Student: The target is a GIY-YIG nuclease family protein from a Spirochaetaceae bacterium: MNGPADWWVYVIACDDRLYTGITTDVERRLRQHRSGGVAAARFTRGADRIELRYSAAVGTRSLALRAEHRIKRLPRSAKLALIASAPDADQLLQQLLLTPTAS

The starting binder is an antibody Fv: VH: EVQLQQSGTVLARPGASVKMSCKASGYTFTSYLMHWVKQRPGQGLEWIGTIGPAFGITSYNQKFKGKAKLTAVTSASTAYMEVSSLTNEDSAVYYCTRMPGYFSDNEAYWGQGTSVTVSS VL: DVLMTQTPLSLPVSLGDQASISCRSSQSLLSPYGNIFFEWYLQKPGQSPKLLIYKVSNRASGVPDRFSGSGSGTDFTLKISRVEAEDLGVYYCFQRTYAPTFGGGTKLEIK

Here is the predicted structure of the unmutated complex.
Amino acid sequence: MNGPADWWVYVIACDDRLYTGITTDVERRLRQHRSGGVAAARFTRGADRIELRYSAAVGTRSLALRAEHRIKRLPRSAKLALIASAPDADQLLQQLLLTPTAS
Amino acid sequence: EVQLQQSGTVLARPGASVKMSCKASGYTFTSYLMHWVKQRPGQGLEWIGTIGPAFGITSYNQKFKGKAKLTAVTSASTAYMEVSSLTNEDSAVYYCTRMPGYFSDNEAYWGQGTSVTVSS
Amino acid sequence: DVLMTQTPLSLPVSLGDQASISCRSSQSLLSPYGNIFFEWYLQKPGQSPKLLIYKVSNRASGVPDRFSGSGSGTDFTLKISRVEAEDLGVYYCFQRTYAPTFGGGTKLEIK
């Protein structure tokens, strides 16, 4: 399913902590996080290591925000299970009980 | 090849709880939703709730909120439903079912049902 | 909650007859994203339900072509062109565009 510009949801490891975010460009956002500057999220600034653990192109910004919200609320064990299973976008959305987008 | 094997018949007292199981085989358990459905004797089908086994996210029919609790153990490919504070109105057959998905999945599979009888 | 009203409640037929079952929803089942998640299930006596039709009009695997589904918005129909003995049972419509709900059922039985 394709939208205009795809929004991604992603999970990064900041040392031993997991951070969830959204973006239209995962590589650029990682560089921002690693820079530690004003463009980095408050949560990720000061981390020694930042590693991308998961990403999926989920479509619209609205859908990405909803996915981000639900992933953030998952306990750490469930976030680790998400990373390990590496679901595609459709599988992710379905398991988050999110409404599919029309294309 | 896909099978949903449900736990056996339950005879229960009012006020008790019952926890029933639905063991999935023949597919990747965490890739599909699991739904639970109630059917009282001689009556129609009633949706109880849905669980996404991968992350444990649930959605319930308002009527069953606080009455039914859905869980899953992914290492055992097994979904569970607990029905609490049993009354005669809880006497029913309870089905687990994998219904068609929202994207490319077009298949449905139903367990054989678990019969629960609540007797005073 | 979306109410699903089936008519008729009971449908007596002779083998070989055409049968038509209606399901009406209390609101449009077209999602904001253009999807209609509407299904027909058949439950034969003593059996678990089985999927006949998904997304309004698509036959599930192994379902004979004498079954057809149609509809849009709030009105949906299941037709059986030539009823056979194995078609007898209770038919349920089901929607999951919103919080899932079943129709009350239509019993297809021999006159």
């Amino acid at each position: 399913m394709n939208g205009p510009a795809d929004w991604w949801v992603y999970v990064i490891a900041c040392d031993d902590r997991l951070y969830t975010g959204i973006t239209t460009d995962v590589e650029r956002r990682l560089r921002q996080h690693r820079s530690g500057g004003v463009a980095a999220a408050r949560f990720t600034r000061g981390a020694d290591r930042i590693e991308l653990r998961y990403s999926a192109a989920v479509g619209t910004r609205s859908l990405a925000l909803r996915a981000e919200h639900r992933i953030k609320r998952l306990p750490r064990s469930a976030k680790l299970a998400l990373i390990a299973s590496a679901p595609d976008a459709d599988q992710l959305l379905q398991q988050l009980l999110l409404t599919p987008t029309a294309s | 090849e896909v099978q949903l094997q449900q736990s056996g018949t339950v005879l229960a007292r009012p006020g008790a709880s019952v926890k029933m199981s639905c063991k999935a085989s023949g597919y990747t358990f965490t890739s599909y939703l699991m739904h639970w459905v109630k059917q009282r004797p001689g009556q129609g089908l009633e949706w109880i709730g849905t669980i996404g086994p991968a992350f444990g996210i649930t959605s319930y029919n308002q009527k069953f909120k606080g009455k039914a609790k859905l869980t899953a153990v992914t290492s055992a490919s097994t979904a569970y439903m607990e029905v609490s504070s049993l009354t005669n109105e809880d006497s029913a057959v309870y089905y687990c079912t994998r219904m068609p998905g929202y994207f490319s999945d077009n298949e449905a599979y139903w367990g054989q049902g678990t019969s629960v009888t609540v007797s005073s | 909650d979306v109410l699903m009203t089936q008519t008729p409640l009971s449908l007596p037929v002779s083998l070989g007859d055409q049968a038509s079952i209606s399901c009406r929803s209390s609101q449009s089942l077209l999602s904001p994203y253009g999807n209609i998640f509407f299904e027909w299930y058949l439950q034969k006596p003593g059996q678990s339900p089985k999927l006949l039709i998904y997304k309004v009009s698509n036959r599930a695997s192994g379902v004979p072509d004498r079954f057809s589904g149609s509809g849009s918005g709030t009105d949906f129909t299941l037709k059986i062109s030539r009823v056979e003995a194995e078609d007898l049972g209770v038919y349920y419509c089901f929607q999951r565009t919103y919080a899932p709900t079943f129709g009350g059922g239509t019993k297809l039985e021999i006159k």

Where do they meet?

Tutor: Mainly on the target's C-terminal helices and tail. Numbering is sequential along each chain; binder residues carry VH or VL, and unprefixed residues are the target's. VH F55 lies against L74, L82, L92, Q95 and L96, with VH I57 beside it. Several VH backbone groups hydrogen-bond to Q94 and Q95, while CDR-H3 and CDR-L1 aromatics surround P100. All structures and binding effects here are computed, not measured.

Student: What do VH L33→P and VH A54→L do?

Tutor: They are predicted to improve binding, so this variant becomes the reference, the design that mutations build on and are compared with. In CDR-H2, VH L54 keeps alanine's contacts with Q95 and also reaches A81 and S85. In CDR-H1, VH P33 retains Q94 but gives up Q95 and L97. Leucine's reach may help, though neither mutation is isolated.

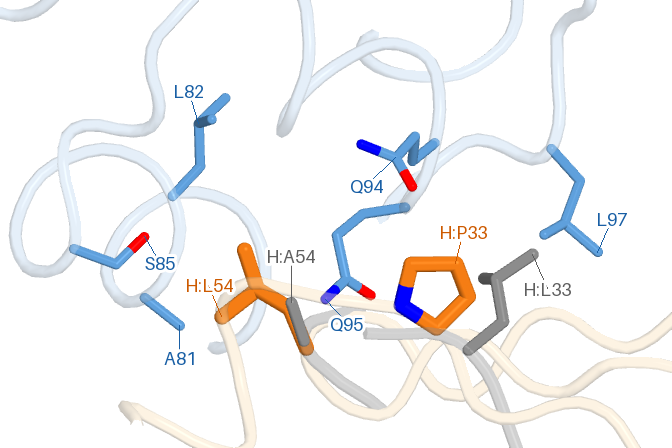
VH A54→L and VH L33→P near A81, S85, Q94 and Q95, with old side chains gray, new ones orange and target residues blue. Here and below, any dashes link polar atoms that lie close in one sampled model; some don't hold up in repeat predictions, and the text doesn't count them.

Student: What about VH G101→N, VH S104→A and VL R96→L?

Tutor: The variant scores far below the reference. Beforehand, the backbone of VH S104 in CDR-H3 bonds to D90, while the other two only graze the target. The variant cannot be placed reliably, so its contacts offer no explanation.

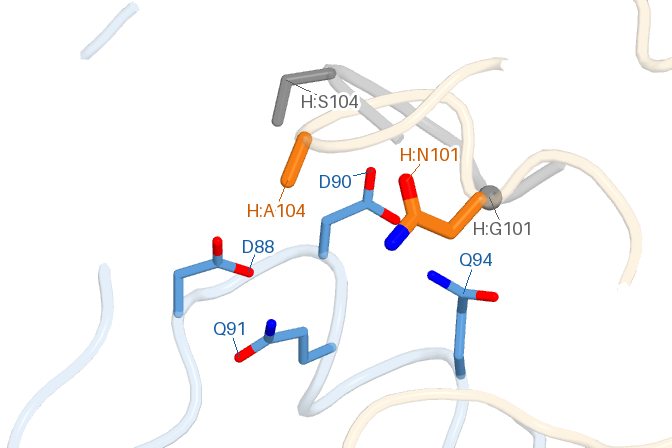
VH G101→N and VH S104→A, overlaid on the reference pose near D90, Q91 and Q94.

Student: And VH T50→M with VL R96→T?

Tutor: Computed binding goes down. Methionine in CDR-H2 rests against L97, which threonine only brushes, and VL position 96 stays marginal to T99. Elsewhere, VH Y32 loses its hydrogen bond and packing with Q91, which may outweigh the added contact.

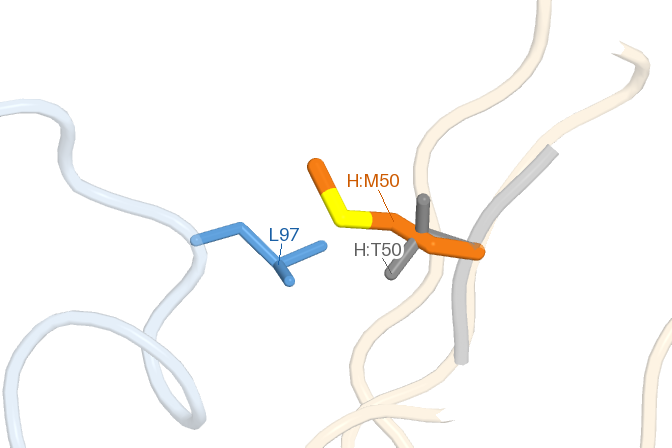
VH T50→M beside L97.

Student: How does VL P32→G fare?

Tutor: It scores above the reference and replaces it. The CDR-L1 proline sits against T101 and A102, whereas glycine hardly meets them. Reduced contact does not explain a gain; perhaps a more flexible loop accommodates the target's tail better.

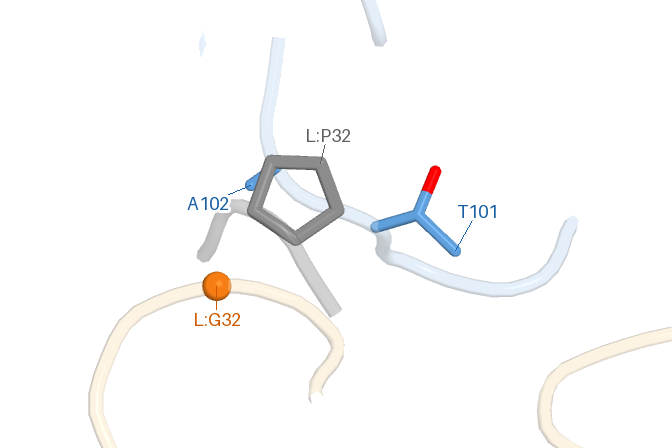
VL P32→G beside T101 and A102.

Student: What happens with VH L54→P, VH G101→A and VH S104→D?

Tutor: This is expected to be a much weaker binder. VH P54 loses A81, S85 and the backbone bond to Q95, consistent with proline's short reach and missing amide hydrogen. VH D104 loses the bond to D90, possibly through repulsion between like charges, and VH A101 only skims Q94. Any of the three could contribute.

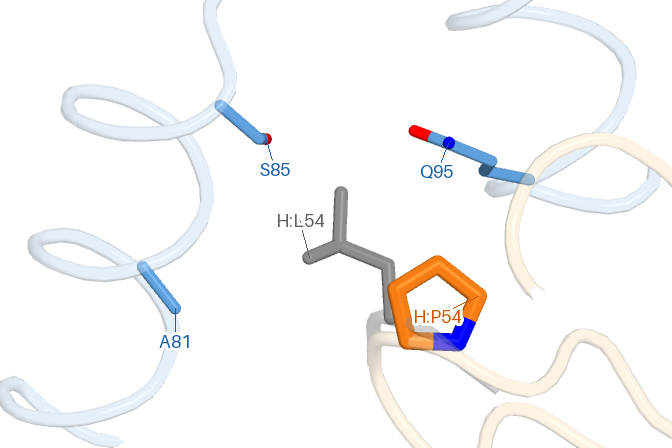
VH L54→P near A81, S85 and Q95.

Student: And VH G52→D with VH P53→L?

Tutor: Computed binding drops sharply. Both original residues make only glancing contact around Q95, and the variant has no dependable pose. Glycine and proline may shape the turn that presents VH L54 and VH F55, but that is inference.

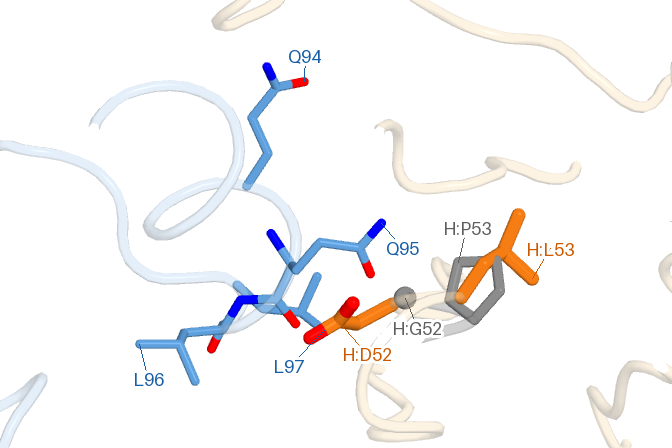
VH G52→D and VH P53→L, overlaid on the reference pose near Q94 to L97.

Student: What does VH P100→S do?

Tutor: It is predicted to impair binding. Either residue only grazes Q94, but hydrogen bonds from VH Y102 to T99 and from VH D105 to Q94 disappear. Proline's rigidity may hold CDR-H3 in shape for its neighbours.

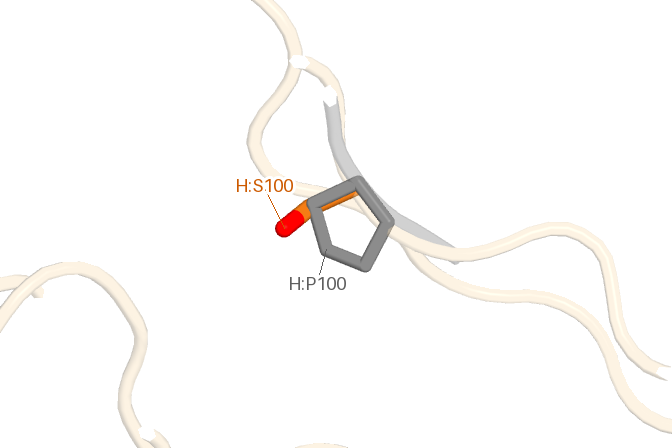
VH P100→S, with no target residue near enough to draw.

Student: How about VH I57→L, VH F103→R and VL T97→I?

Tutor: Computed binding goes up, and all three enter the reference. VH R103 gives up phenylalanine's packing with L93 and P100 but keeps its D90 contacts, adding a salt bridge there and a hydrogen bond to the A57 backbone. VH L57 still covers L96 and L97, and VL I97 remains peripheral. Nearby, VH Y102 gains a bond to the L98 backbone, and VL S31 one to A102. Pairing a positive charge with D90 is a plausible cause, though the mutations are not separated.

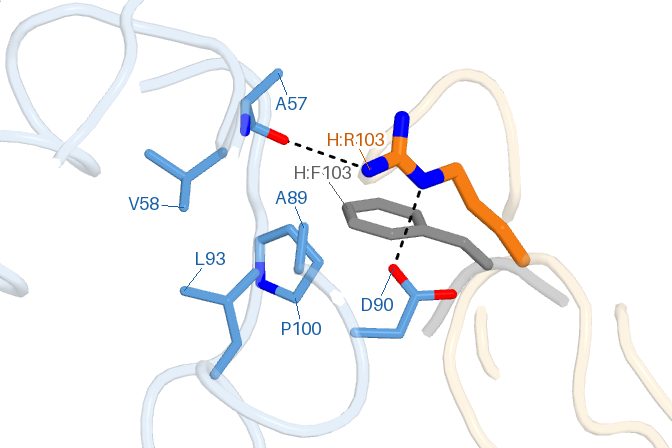
VH F103→R among A57, D90, L93 and P100.

Student: What about VH S31→R with VH R103→P?

Tutor: The pair is predicted to impair binding greatly. VH R31 gains a backbone bond to Q95, but VH P103 loses hold of both D90 and A57, and VH Y102 sheds contacts with L93, L98 and T99. Proline removes the charge and may also distort the loop.

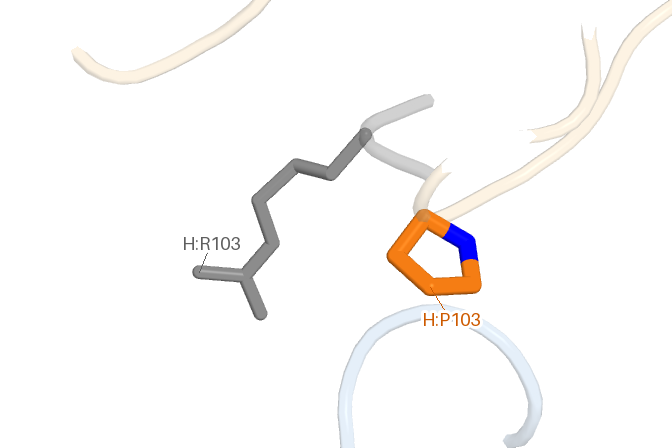
VH R103→P, with the reference binder overlaid on the variant's pose and no target residue close enough to draw.

Student: And VH F55→I, VH G101→N and VL F37→Y?

Tutor: This variant scores far below the reference. Of phenylalanine's partners, VH I55 keeps only L74. VH N101 has no stable contact, and VL Y37 leaves T99 and P100 as the binding pose moves. Poorer filling of the leucine-rich patch may matter, but the rearrangement obscures the cause.

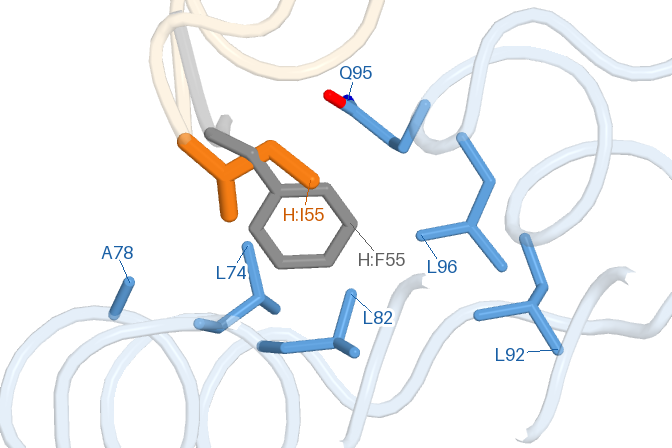
VH F55→I near L74, L82, L92 and L96.

Student: What comes of VH T50→A with VL Y33→S?

Tutor: It is expected to be a weaker binder. In the reference, VL Y33 bonds to the V58 backbone and lies against V58, L93 and P100; the small serine merely brushes A102. The VH R103 salt bridge also goes, while VH position 50 stays marginal. The lost ring is a possible explanation.

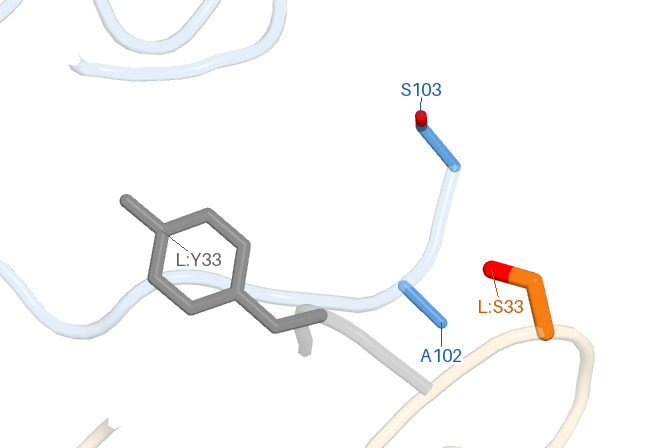
VL Y33→S near A102 and S103, with the reference binder overlaid on the variant's pose.

Student: And VH Y32→H, VL Y33→H and VL F37→L?

Tutor: Computed binding is about unchanged, and the reference stays. VH position 32 remains peripheral, yet VL H33 loses tyrosine's contacts and VL L37 loses the packing with T99 and P100. The contacts do not explain this tolerance, which cautions against calling either VL aromatic essential.

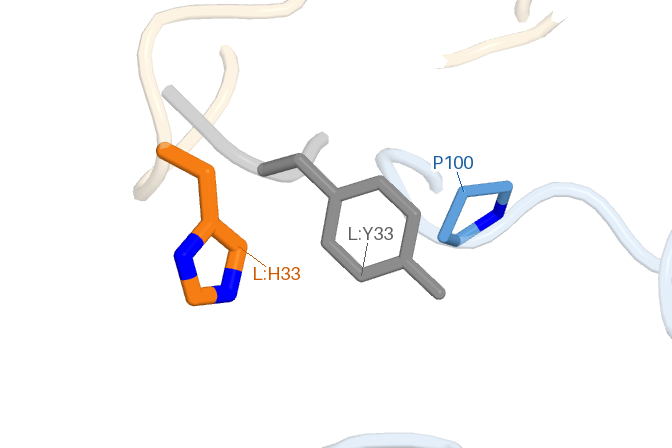
VL Y33→H near P100, with the reference binder overlaid on the variant's pose.

Student: What does VH F55→G do?

Tutor: Computed binding falls steeply. Glycine abandons L74, L82, L92, Q95 and L96, and neighbouring VH L54 loses A81, S85 and its bond to Q95. This single mutation suggests that the ring both buries hydrophobic surface and anchors CDR-H2.

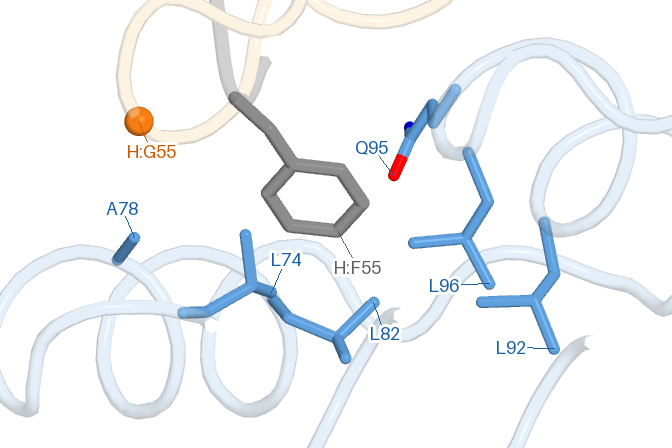
VH F55→G near L74, A78, L82, L92 and L96.

Student: How about VH M99→K with VH Y102→R?

Tutor: That is expected to be a far weaker binder. VH R102 keeps Q94 and the bond to the L98 backbone, but trades L93, T99 and P100 for D90. VH K99 loses methionine's faint touch on Q94, and VL F37 loses its packing. A flat ring probably suits this largely nonpolar surface better, although the added lysine could also be costly.

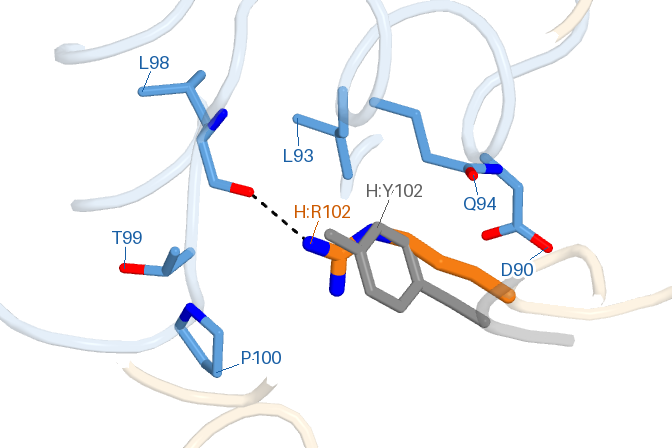
VH Y102→R among D90, L93, L98 and P100.

Student: And VH L54→Y?

Tutor: It scores far below the reference. Tyrosine still meets A81, S85 and Q95 and adds hydrogen bonds to the first two, but the backbone bond to Q95 is gone. VH F55 also loses L92, and VH R103 its salt bridge. The bulkier ring may displace its neighbours at a cost the new bonds cannot repay.

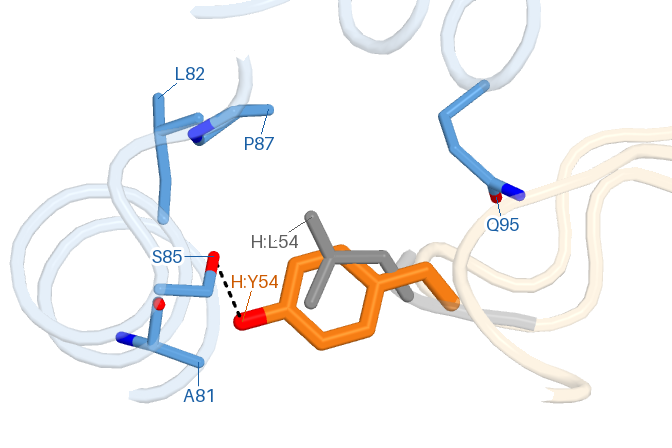
VH L54→Y near A81, S85 and Q95.

Student: What about VH L57→I, VL G32→P and VL I97→V?

Tutor: Together they are predicted to impair binding. VH I57 and VL V97 keep their predecessors' contacts. VL P32 settles against A102, while VL S31 loses its bond to A102, VL Y33 its bond to V58, and VH R103 its salt bridge. This fits the earlier preference for VL G32 without isolating it.

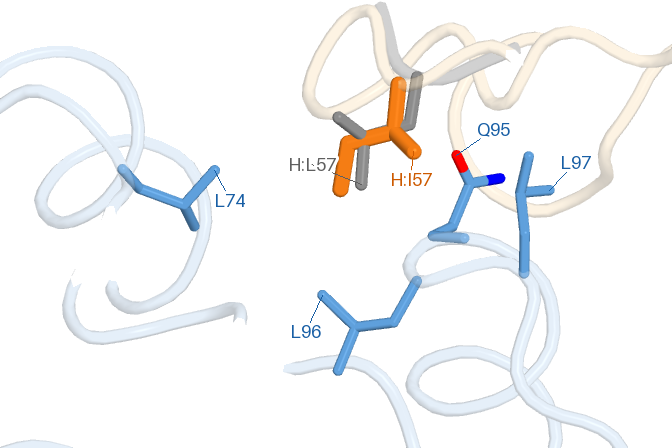
VH L57→I beside L96 and L97.

Student: And VH L54→I with VL Y33→Q?

Tutor: Computed binding goes down. VH I54 keeps leucine's contacts and adds P87, while VL Q33 exchanges V58, L93 and P100 for T101 and A102. The VH R103 salt bridge is lost again. Since the variant with VL H33 holds level, losing tyrosine need not be the whole cause.

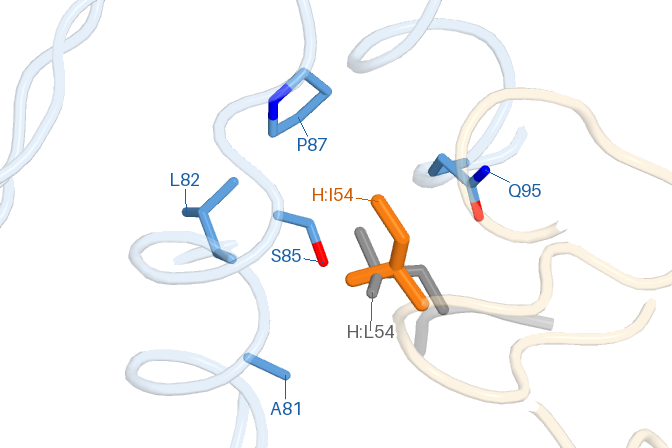
VH L54→I near A81, S85, P87 and Q95.

Student: Which design comes out best overall?

Tutor: The one carrying VH L33→P, VH A54→L, VH I57→L, VH F103→R, VL P32→G and VL T97→I. It is expected to be a much stronger binder than the start, and its interface is modelled with confidence.

Its sequence is: VH: EVQLQQSGTVLARPGASVKMSCKASGYTFTSYPMHWVKQRPGQGLEWIGTIGPLFGLTSYNQKFKGKAKLTAVTSASTAYMEVSSLTNEDSAVYYCTRMPGYRSDNEAYWGQGTSVTVSS VL: DVLMTQTPLSLPVSLGDQASISCRSSQSLLSGYGNIFFEWYLQKPGQSPKLLIYKVSNRASGVPDRFSGSGSGTDFTLKISRVEAEDLGVYYCFQRIYAPTFGGGTKLEIK

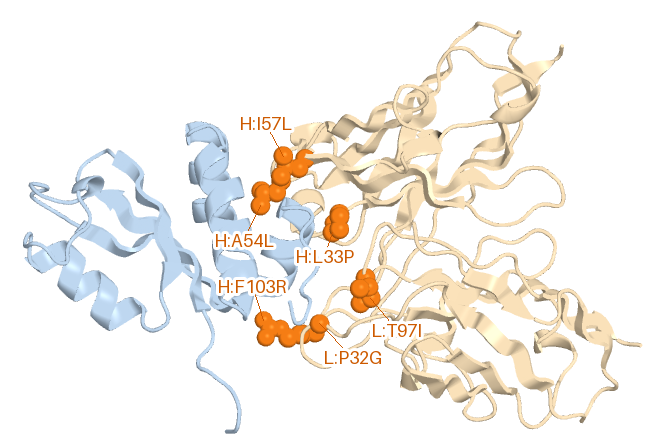
The final complex, with the target pale blue, the binder pale orange and side chains that differ from the start as orange spheres.

Student: So what does this target want from a binder?

Tutor: The predictions favor a hydrophobic CDR-H2: phenylalanine at VH 55 for the leucine-rich patch, leucine at VH 54 against A81 and S85, and an aliphatic side chain at VH 57 over L96 and L97, with backbone bonds to Q95 intact. In CDR-H3, on evidence from combined mutations, they favor tyrosine at VH 102 against L93 and P100, arginine at VH 103 facing D90, and the VH S104 backbone bond to that aspartate. Along the tail, they prefer glycine to proline at VL 32, while the aromatics at VL 33 and VL 37 appear more negotiable.

They argue against removing the VH F55 ring, enlarging VH L54 to tyrosine or swapping VH P100 for serine. Changes at VH G52, VH P53 and VH G101 also warrant caution: these residues hardly touch the target, yet every variant altering them scores far lower, though none is changed alone.